# An antibody Fv against an HTH cro/C1-type domain-containing protein

The starting design is an antibody Fv that sits across helices and adjoining loops of its target, an HTH cro/C1-type domain-containing protein.

Target: MNNFTEVLDTITRLIDSKKVSNYRIQKDTGVSYGAISELRNGKRKIKNLTLDTAEKLYNYQKQIDKENE

Starting design: VH: QVQLVQSGAEVKKPGASVKVSCKAFGYTFTEYDIHWVRQAPGQGLEWVGWIDPDDGGTNYAQKFQGRVTMTRDTSISTAYMELSRLRSDDTAVYYCARPYDYGDSPYYFDYWGQGTMVTVSS VL: DIQMTQSPSSVSASVGDRVTIACRASQSISSYLNWYQQRPGKAPQLLIYAASNLQSGVPSRFSGSGSGTDFTLTINSLQPEDFATYYCQQVYDLPVTFGGGTKLEIK

The predicted pose of the binder on its target:
């Protein structure tokens, strides 16, 4: 597994889990509520995210992972 | 019964500051953000920002960045909005509002305070 | 910022009339648009969320439609209590933005 696959898988965990609401994600990351909703309903693809957005979502899920340790 | 109750009307001179309070009733104060929206007389609605009562985090509209400070006191379930260096065009009714989030559906403001008139005049 | 343009800015109508209010977003906001009613001297109250869903307790004479950039609020068979100002609101992205409002007046 390369580093890009790990990033995609990590963001996928955030999007698929739905344990964290779209509102909370926007609040904690600054990523648009609408963008999160479109990722979750399939209208937007994780692979097509800008690097900036991908980093925000990745770091957010990694922080959740650390808090759950 | 959910209710947001705001402090009374204020009259201020240009250059002063004002601090408006919003006290929450009927729900767990730390579970919902408080958004602030203002309305100049005869005008539309303008979003000022939000505060998270749990950790004190804030997000301000760019127009107000540097002049607005949002705080809270969780012991009395009260949020505050302070606006500094007041100008006459800050004259408005200031509302607090609670966002309700349905997860996959867009959120909306389900409860609003009654509004606080702030008048800035020389 | 996402700009919301409402039209008309005001409308005069009679009890029993049908009124349509338009709201246009400067970019696609999917269906992430809410409608509020504001009576004079009162805070706004939610009418419709997610473009087309009536809030609990709102009369069925109110309806909303649209997605993307173009949205409509329709009031069928106006009642005396419907004379108020109406605002659309987008929640697709921050900052939250509102339309300029439509004042509905009795003829």
């Amino acid at each position: 597994m390369n580093n890009f696959t790990e990033v995609l898988d990590t963001i996928t965990r955030l999007i698929d889990s739905k344990k964290v609401s779209n509102y909370r994600i926007q609040k904690d990351t600054g990523v648009s509520y609408g963008a999160i909703s479109e990722l979750r309903n399939g209208k937007r693809k994780i692979k097509n995210l800008t690097l900036d957005t991908a980093e925000k979502l990745y770091n957010y899920q990694k922080q959740i992972d650390k808090e759950n340790e | 019964q959910v209710q947001l109750v705001q402090s009374g009307a204020e009259v201020k001179k240009p250059g002063a500051s004002v601090k408006v309070s919003c006290k929450a009733f009927g729900y767990t104060f730390t579970e919902y953000d408080i958004h602030w929206v203002r309305q100049a007389p005869g005008q539309g609605l303008e979003w000022v920002g939000w505060i998270d009562p749990d950790d004190g985090g804030t997000n301000y509209a760019q127009k107000f960045q540097g002049r607005v400070t949002m705080t809270r006191d969780t012991s009395i379930s009260t949020a505050y909005m302070e606006l500094s260096r007041l100008r006459s065009d800050d004259t408005a009714v200031y509302y607090c509002a609670r966002p309700y989030d349905y997860g996959d559906s867009p959120y909306y403001f389900d409860y609003w305070g009654q509004g606080t008139m702030v008048t800035v005049s020389s | 910022d996402i700009q919301m343009t409402q039209s008309p800015s005001s409308v005069s109508a009679s009890v029993g009339d049908r009124v349509t209010i338009a709201c246009r977003a400067s970019q696609s906001i999917s269906s992430y648009l809410n409608w509020y009613q504001q009576r004079p001297g009162k805070a706004p109250q939610l009418l419709i969320y997610a473009a087309s869903n009536l809030q609990s307790g709102v009369p069925s004479r109110f309806s909303g439609s649209g997605s993307g950039t173009d949205f409509t609020l329709t009031i069928n068979s106006l009642q005396p209590e419907d004379f108020a100002t109406y605002y659309c609101q987008q929640v697709y992205d921050l900052p939250v933005t509102f339309g300029g409002g439509t004042k509905l007046e009795i003829k």

Binder residues are labelled VH or VL and numbered sequentially along each chain; unlabelled residues are the target's. VH surrounds Tyr23 and pairs aspartates with Arg24 and Lys27. VL lies along the stretch from Ser32 to Glu38, and both chains reach Tyr33. All structures and outcomes here are computed, not measured.

## 1. VH Ser105 and VL Leu94

With aspartate in place of VH Ser105 and isoleucine in place of VL Leu94, the variant is predicted to bind better than the starting design. VH 105 keeps its backbone hydrogen bond to Tyr33, VL 94 still rests against Gln26, and VH Asp52 loses its salt bridge to Arg24. These contacts do not explain the gain. Both mutations carry forward as the running best.

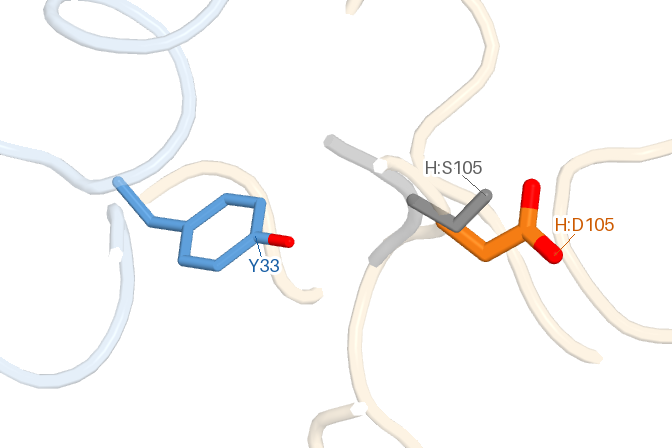
Aspartate in place of VH Ser105 beside Tyr33, with the old side chain gray, the new one orange and the target blue. Only one of the repeated predictions is pictured each time, with dashes for its possible hydrogen bonds; a bond that most other predictions lack is treated as absent in the text.

## 2. VH Tyr107 and VL Tyr92

For phenylalanine in place of VH Tyr107 and threonine in place of VL Tyr92, predicted binding is far lower. No reliable pose emerges. In the running best, VH Tyr107 lies against Tyr23 and Tyr33, while VL Tyr92 hydrogen-bonds to Glu38 and Arg44, which threonine is probably too short to reach.

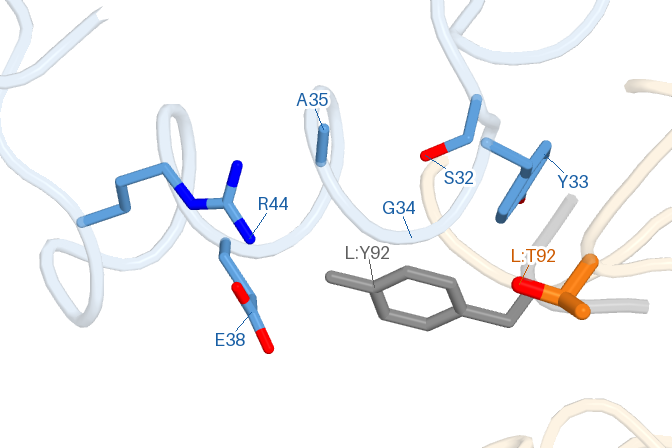
Threonine in place of VL Tyr92, with Gly34, Glu38 and Arg44.

## 3. VH Asp33 and VH Asp101

Alanine in place of VH Asp33 with glycine in place of VH Asp101 is computed to be strongly unfavorable. The variant cannot be placed with confidence. It gives up one carboxylate that bonds to Tyr23 and Lys27 and another that bonds to Ser21, and either loss could matter.

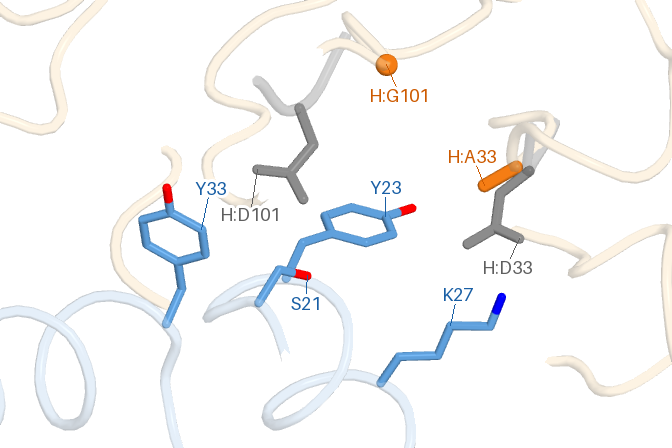
Alanine in place of VH Asp33 and glycine in place of VH Asp101, laid onto the earlier pose near Ser21, Tyr23 and Lys27.

## 4. VH Asp33 and VH Tyr107

Carrying asparagine in place of both VH Asp33 and VH Tyr107, the binder falls far short of the running best in predicted binding. Its pose is uncertain. Asparagine lacks the charge that pairs with Lys27 and the ring that meets Tyr23 and Tyr33, so both mutations may contribute.

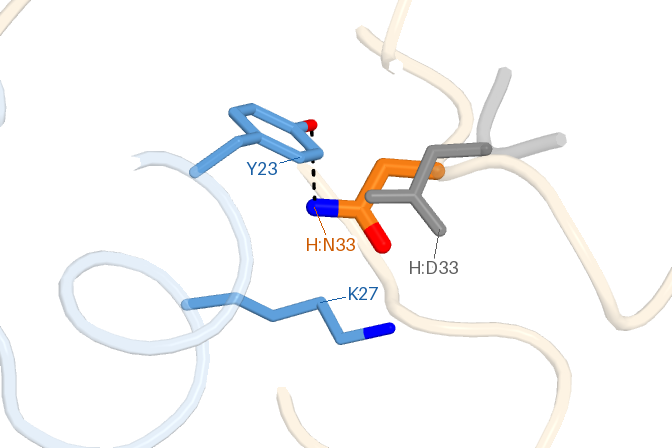
Asparagine in place of VH Asp33, with Tyr23 and Lys27.

## 5. VL Val91 and VL Tyr92

Aspartate in place of VL Val91 with glycine in place of VL Tyr92 is very unfavorable for modelled binding. No dependable pose results. Glycine removes the ring covering Gly34 and Glu38 and may loosen CDR-L3, while aspartate puts a charge where valine only grazes Tyr33.

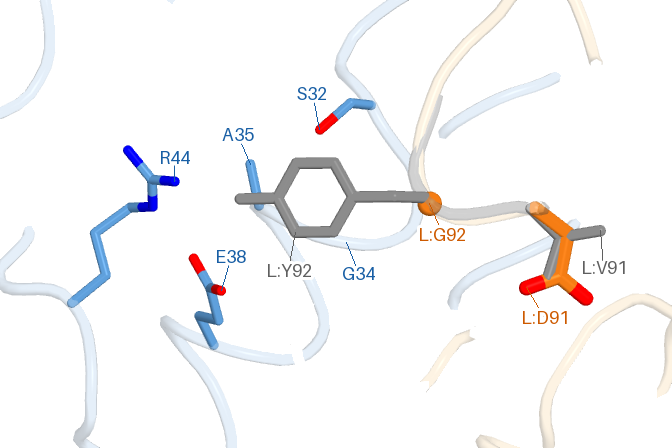
Aspartate in place of VL Val91 and glycine in place of VL Tyr92, laid onto the earlier pose near Gly34, Glu38 and Arg44.

## 6. VL Ser30 and VL Tyr32

With arginine in place of VL Ser30 and asparagine in place of VL Tyr32, the variant is predicted to bind far worse than the running best. Its placement is unresolved. In CDR-L1, the serine hardly reaches Glu38, whereas the tyrosine covers Gly34 and hydrogen-bonds to Ser37. Losing that ring or adding a bulky arginine could be responsible.

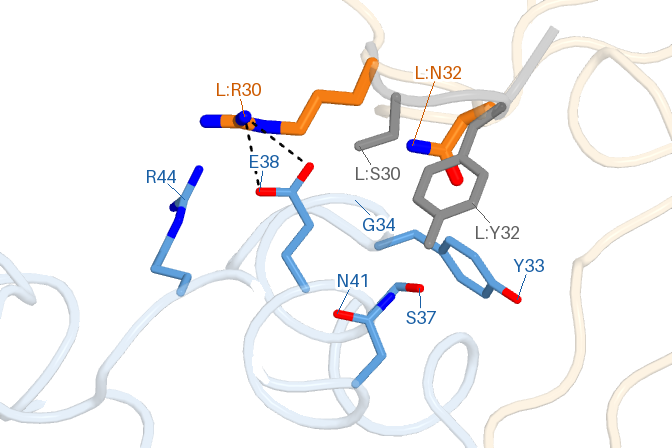
Arginine in place of VL Ser30 and asparagine in place of VL Tyr32, with Gly34, Ser37 and Glu38.

## 7. VH Asp104 and VL Tyr32

For asparagine in place of VH Asp104 and histidine in place of VL Tyr32, predicted binding is higher. Histidine keeps the hydrogen bond to Ser37 and sets its smaller ring against Tyr33. VH 104 goes from brushing Tyr33 to making a backbone hydrogen bond to Asn22, and VH Asp105 gains bonds to Asn22 and Ser37. This richer polar network plausibly helps. Both mutations join the running best.

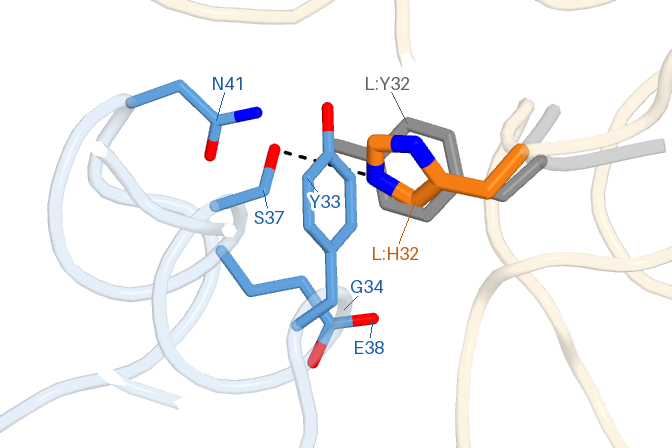
Histidine in place of VL Tyr32, with Tyr33, Gly34 and Ser37.

## 8. VH Asp101 and VH Tyr107

Carrying leucine in place of VH Asp101 and phenylalanine in place of VH Tyr107, the binder roughly matches the running best in predicted binding. Leucine still meets Tyr23, and phenylalanine retains both target tyrosines while adding a backbone hydrogen bond to Tyr33. Packing seems to matter more than polar groups here, which points to VL Tyr92 as the costly loss in variant 2. Neither mutation is kept.

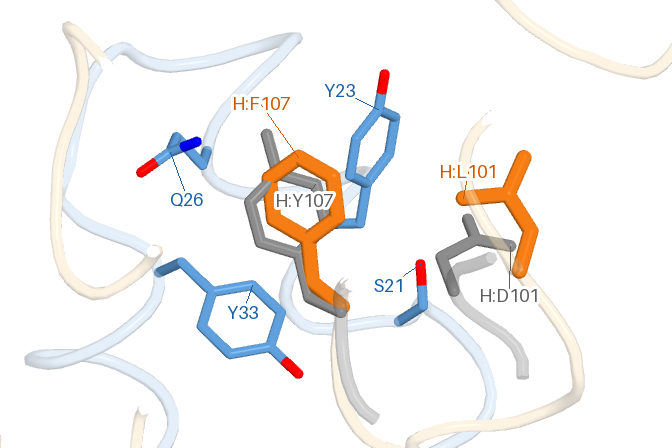
Leucine in place of VH Asp101 and phenylalanine in place of VH Tyr107, with Tyr23 and Tyr33.

## 9. VH Gly103 and VH Pro106

Lysine in place of VH Gly103 with tyrosine in place of VH Pro106 is favorable for predicted binding. Both old residues only skim the target. The lysine finds no stable partner, but VH Tyr106 makes a backbone hydrogen bond to Tyr33. VH Asp101 also engages Tyr33 and VH Asn104 settles against Ser21, while VH Asp105 loses its bonds to Asn22 and Ser37. Replacing glycine and proline may let CDR-H3 adopt a better-fitting shape. Both mutations carry forward.

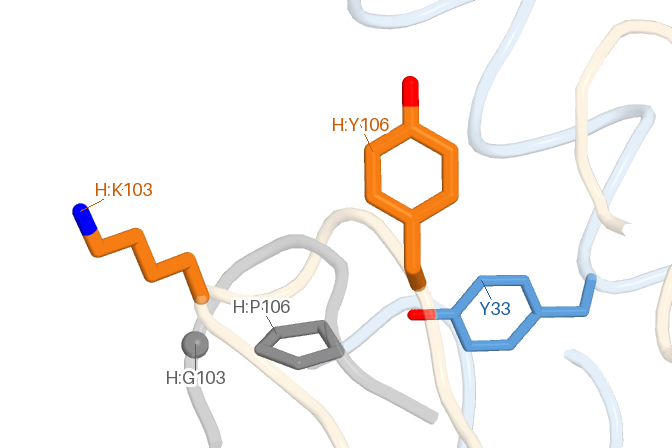
Lysine in place of VH Gly103 and tyrosine in place of VH Pro106, with Tyr33.

## 10. VH Asp33 and VH Asp105

Alanine in place of VH Asp33 with lysine in place of VH Asp105 is strongly unfavorable for computed binding. Alanine still touches Tyr23 but loses the hydrogen bond to it and the salt bridge to Lys27. VH His35, VH Pro99 and VH Asp101 also release Tyr23, although VH Asp55 picks up Lys27. The new lysine preserves the backbone bond to Tyr33, so the alanine looks the likelier cause.

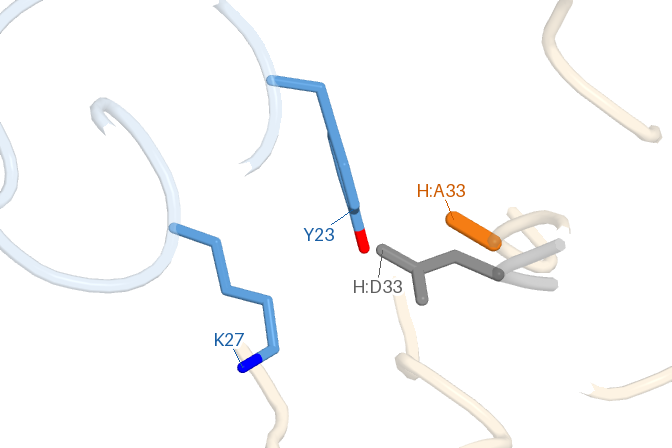
Alanine in place of VH Asp33, with Tyr23 and Lys27.

## 11. VL Tyr92 and VL Ile94

With asparagine in place of VL Tyr92 and glutamine in place of VL Ile94, the variant is predicted to bind far worse than the running best. Glutamine stays against Gln26. Asparagine retains the backbone bonds to Tyr33 and Gly34, but loses the tyrosine's packing and its hydrogen bonds to Glu38 and Arg44. Backbone pairing alone appears insufficient.

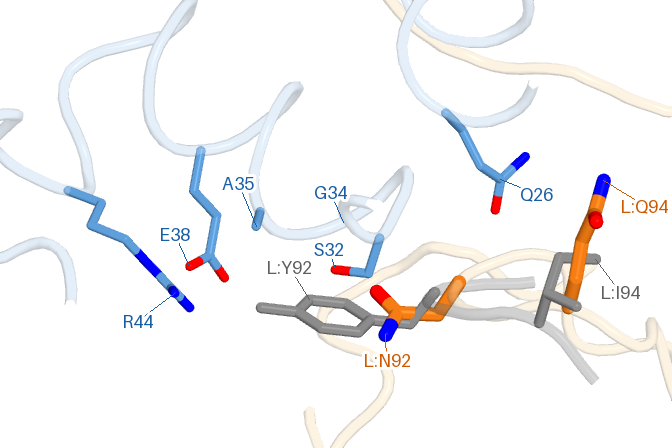
Asparagine in place of VL Tyr92 and glutamine in place of VL Ile94, with Gln26, Glu38 and Arg44.

## 12. VH Asn104 and VL Val91

For glycine in place of VH Asn104 and serine in place of VL Val91, predicted binding is about steady. Glycine gives up the packing against Ser21 but makes backbone bonds to Asn22 and Tyr33, suggesting that the main chain does most of the work. Serine, like valine, scarcely contacts Tyr33. Neither mutation is kept.

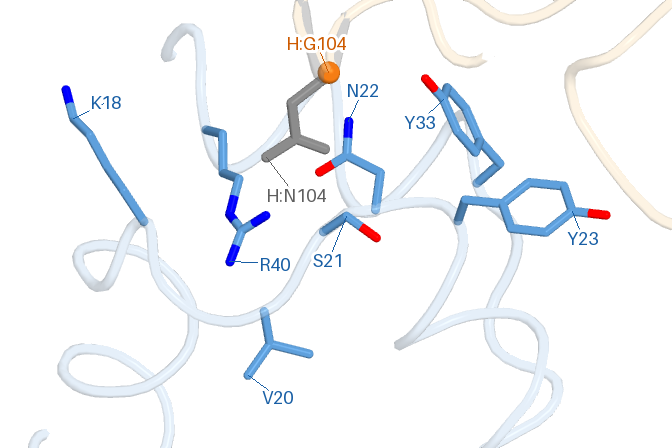
Glycine in place of VH Asn104, with Ser21, Asn22 and Tyr33.

## 13. VH Asn104 and VL Asp93

Proline in place of VH Asn104 with threonine in place of VL Asp93 is computed to be unfavorable. The bonds to Asn22 vanish, perhaps because proline has no backbone NH and constrains the loop, and VH Asp101 lets go of Tyr33. Threonine also makes only glancing contact with Ser32, where aspartate fits closely, so the cost may be shared.

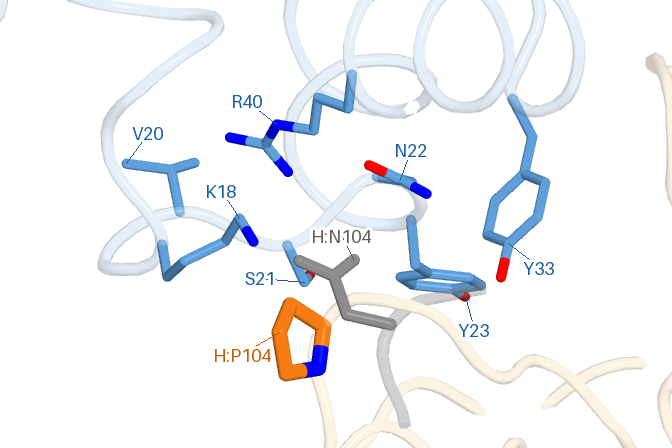
Proline in place of VH Asn104, with Ser21, Asn22 and Tyr33.

## 14. VH Asp52 and VH Asn104

Carrying asparagine in place of VH Asp52 and aspartate in place of VH Asn104, the binder greatly underperforms the running best in predicted binding. VH Asp52 forms salt bridges with both Arg24 and Lys27 in the running best, whereas neutral asparagine merely brushes Lys27. VH Asp104 keeps the Ser21 contact and one of the bonds to Asn22, so the lost salt bridges probably matter more.

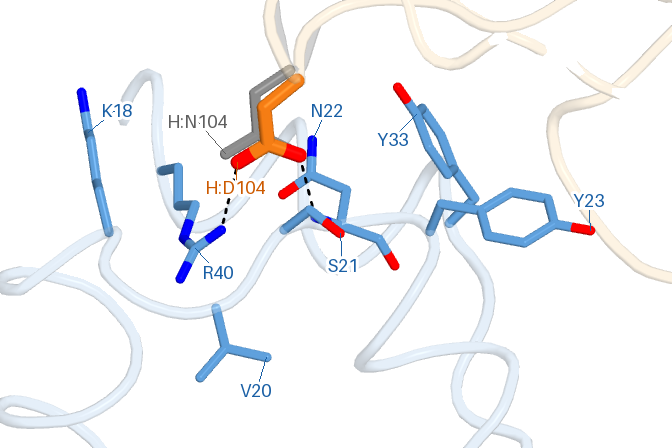
Aspartate in place of VH Asn104, with Ser21 and Asn22.

## 15. VH Pro99 and VH Asp105

Phenylalanine in place of VH Pro99 with lysine in place of VH Asp105 is unfavorable for predicted binding. The two positions keep their respective contacts with Tyr23 and Tyr33, but packing is lost between VH Asp33 and Lys27 and between VH Asp101 and Tyr23. The larger ring may crowd its neighbors, and the charge reversal could also contribute.

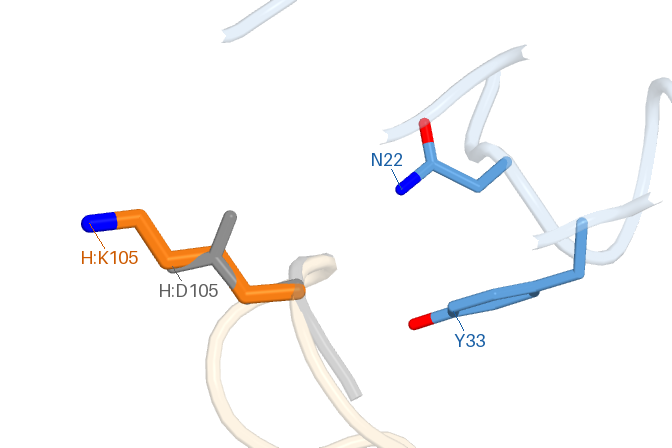
Lysine in place of VH Asp105, with Asn22 and Tyr33.

## The final design and what the target wants

The overall best is variant 9, predicted to bind far better than the start. It combines VH Lys103, VH Asn104, VH Asp105 and VH Tyr106 with VL His32 and VL Ile94. These mutations arrive in pairs, so none earns credit alone.

Final design: VH: QVQLVQSGAEVKKPGASVKVSCKAFGYTFTEYDIHWVRQAPGQGLEWVGWIDPDDGGTNYAQKFQGRVTMTRDTSISTAYMELSRLRSDDTAVYYCARPYDYKNDYYYFDYWGQGTMVTVSS VL: DIQMTQSPSSVSASVGDRVTIACRASQSISSHLNWYQQRPGKAPQLLIYAASNLQSGVPSRFSGSGSGTDFTLTINSLQPEDFATYYCQQVYDIPVTFGGGTKLEIK

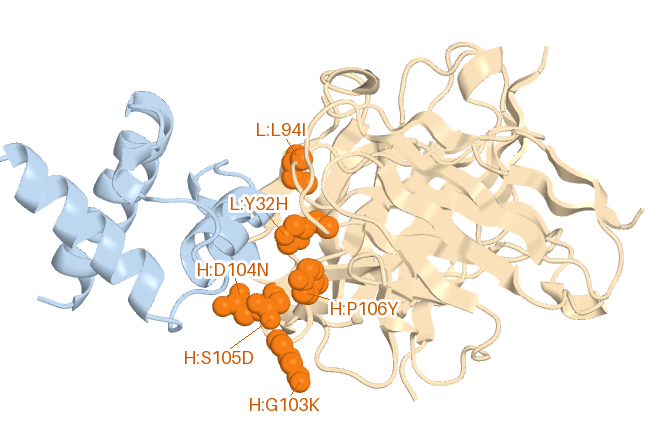
The final complex, with the target pale blue, the binder pale orange and the side chains that differ from the start as orange spheres.

The predictions favor aspartates at VH 33 and VH 52, facing the helical patch of Tyr23, Arg24 and Lys27. They also favor tyrosine at VL 92 to reach Glu38 and Arg44, and a hydrogen-bonding ring such as histidine at VL 32 beside Ser37. In CDR-H3, they favor an aromatic ring at VH 107 and a backbone at VH 104 to 106 that can bond to Asn22 and Tyr33. VH 101 and VL 91 appear to allow some variation.

The changes to avoid, each seen only alongside a second mutation, are neutralizing VH Asp33 or VH Asp52, trading the interface rings for small side chains, and placing proline at VH 104, a bulky ring at VH 99 or lysine at VH 105.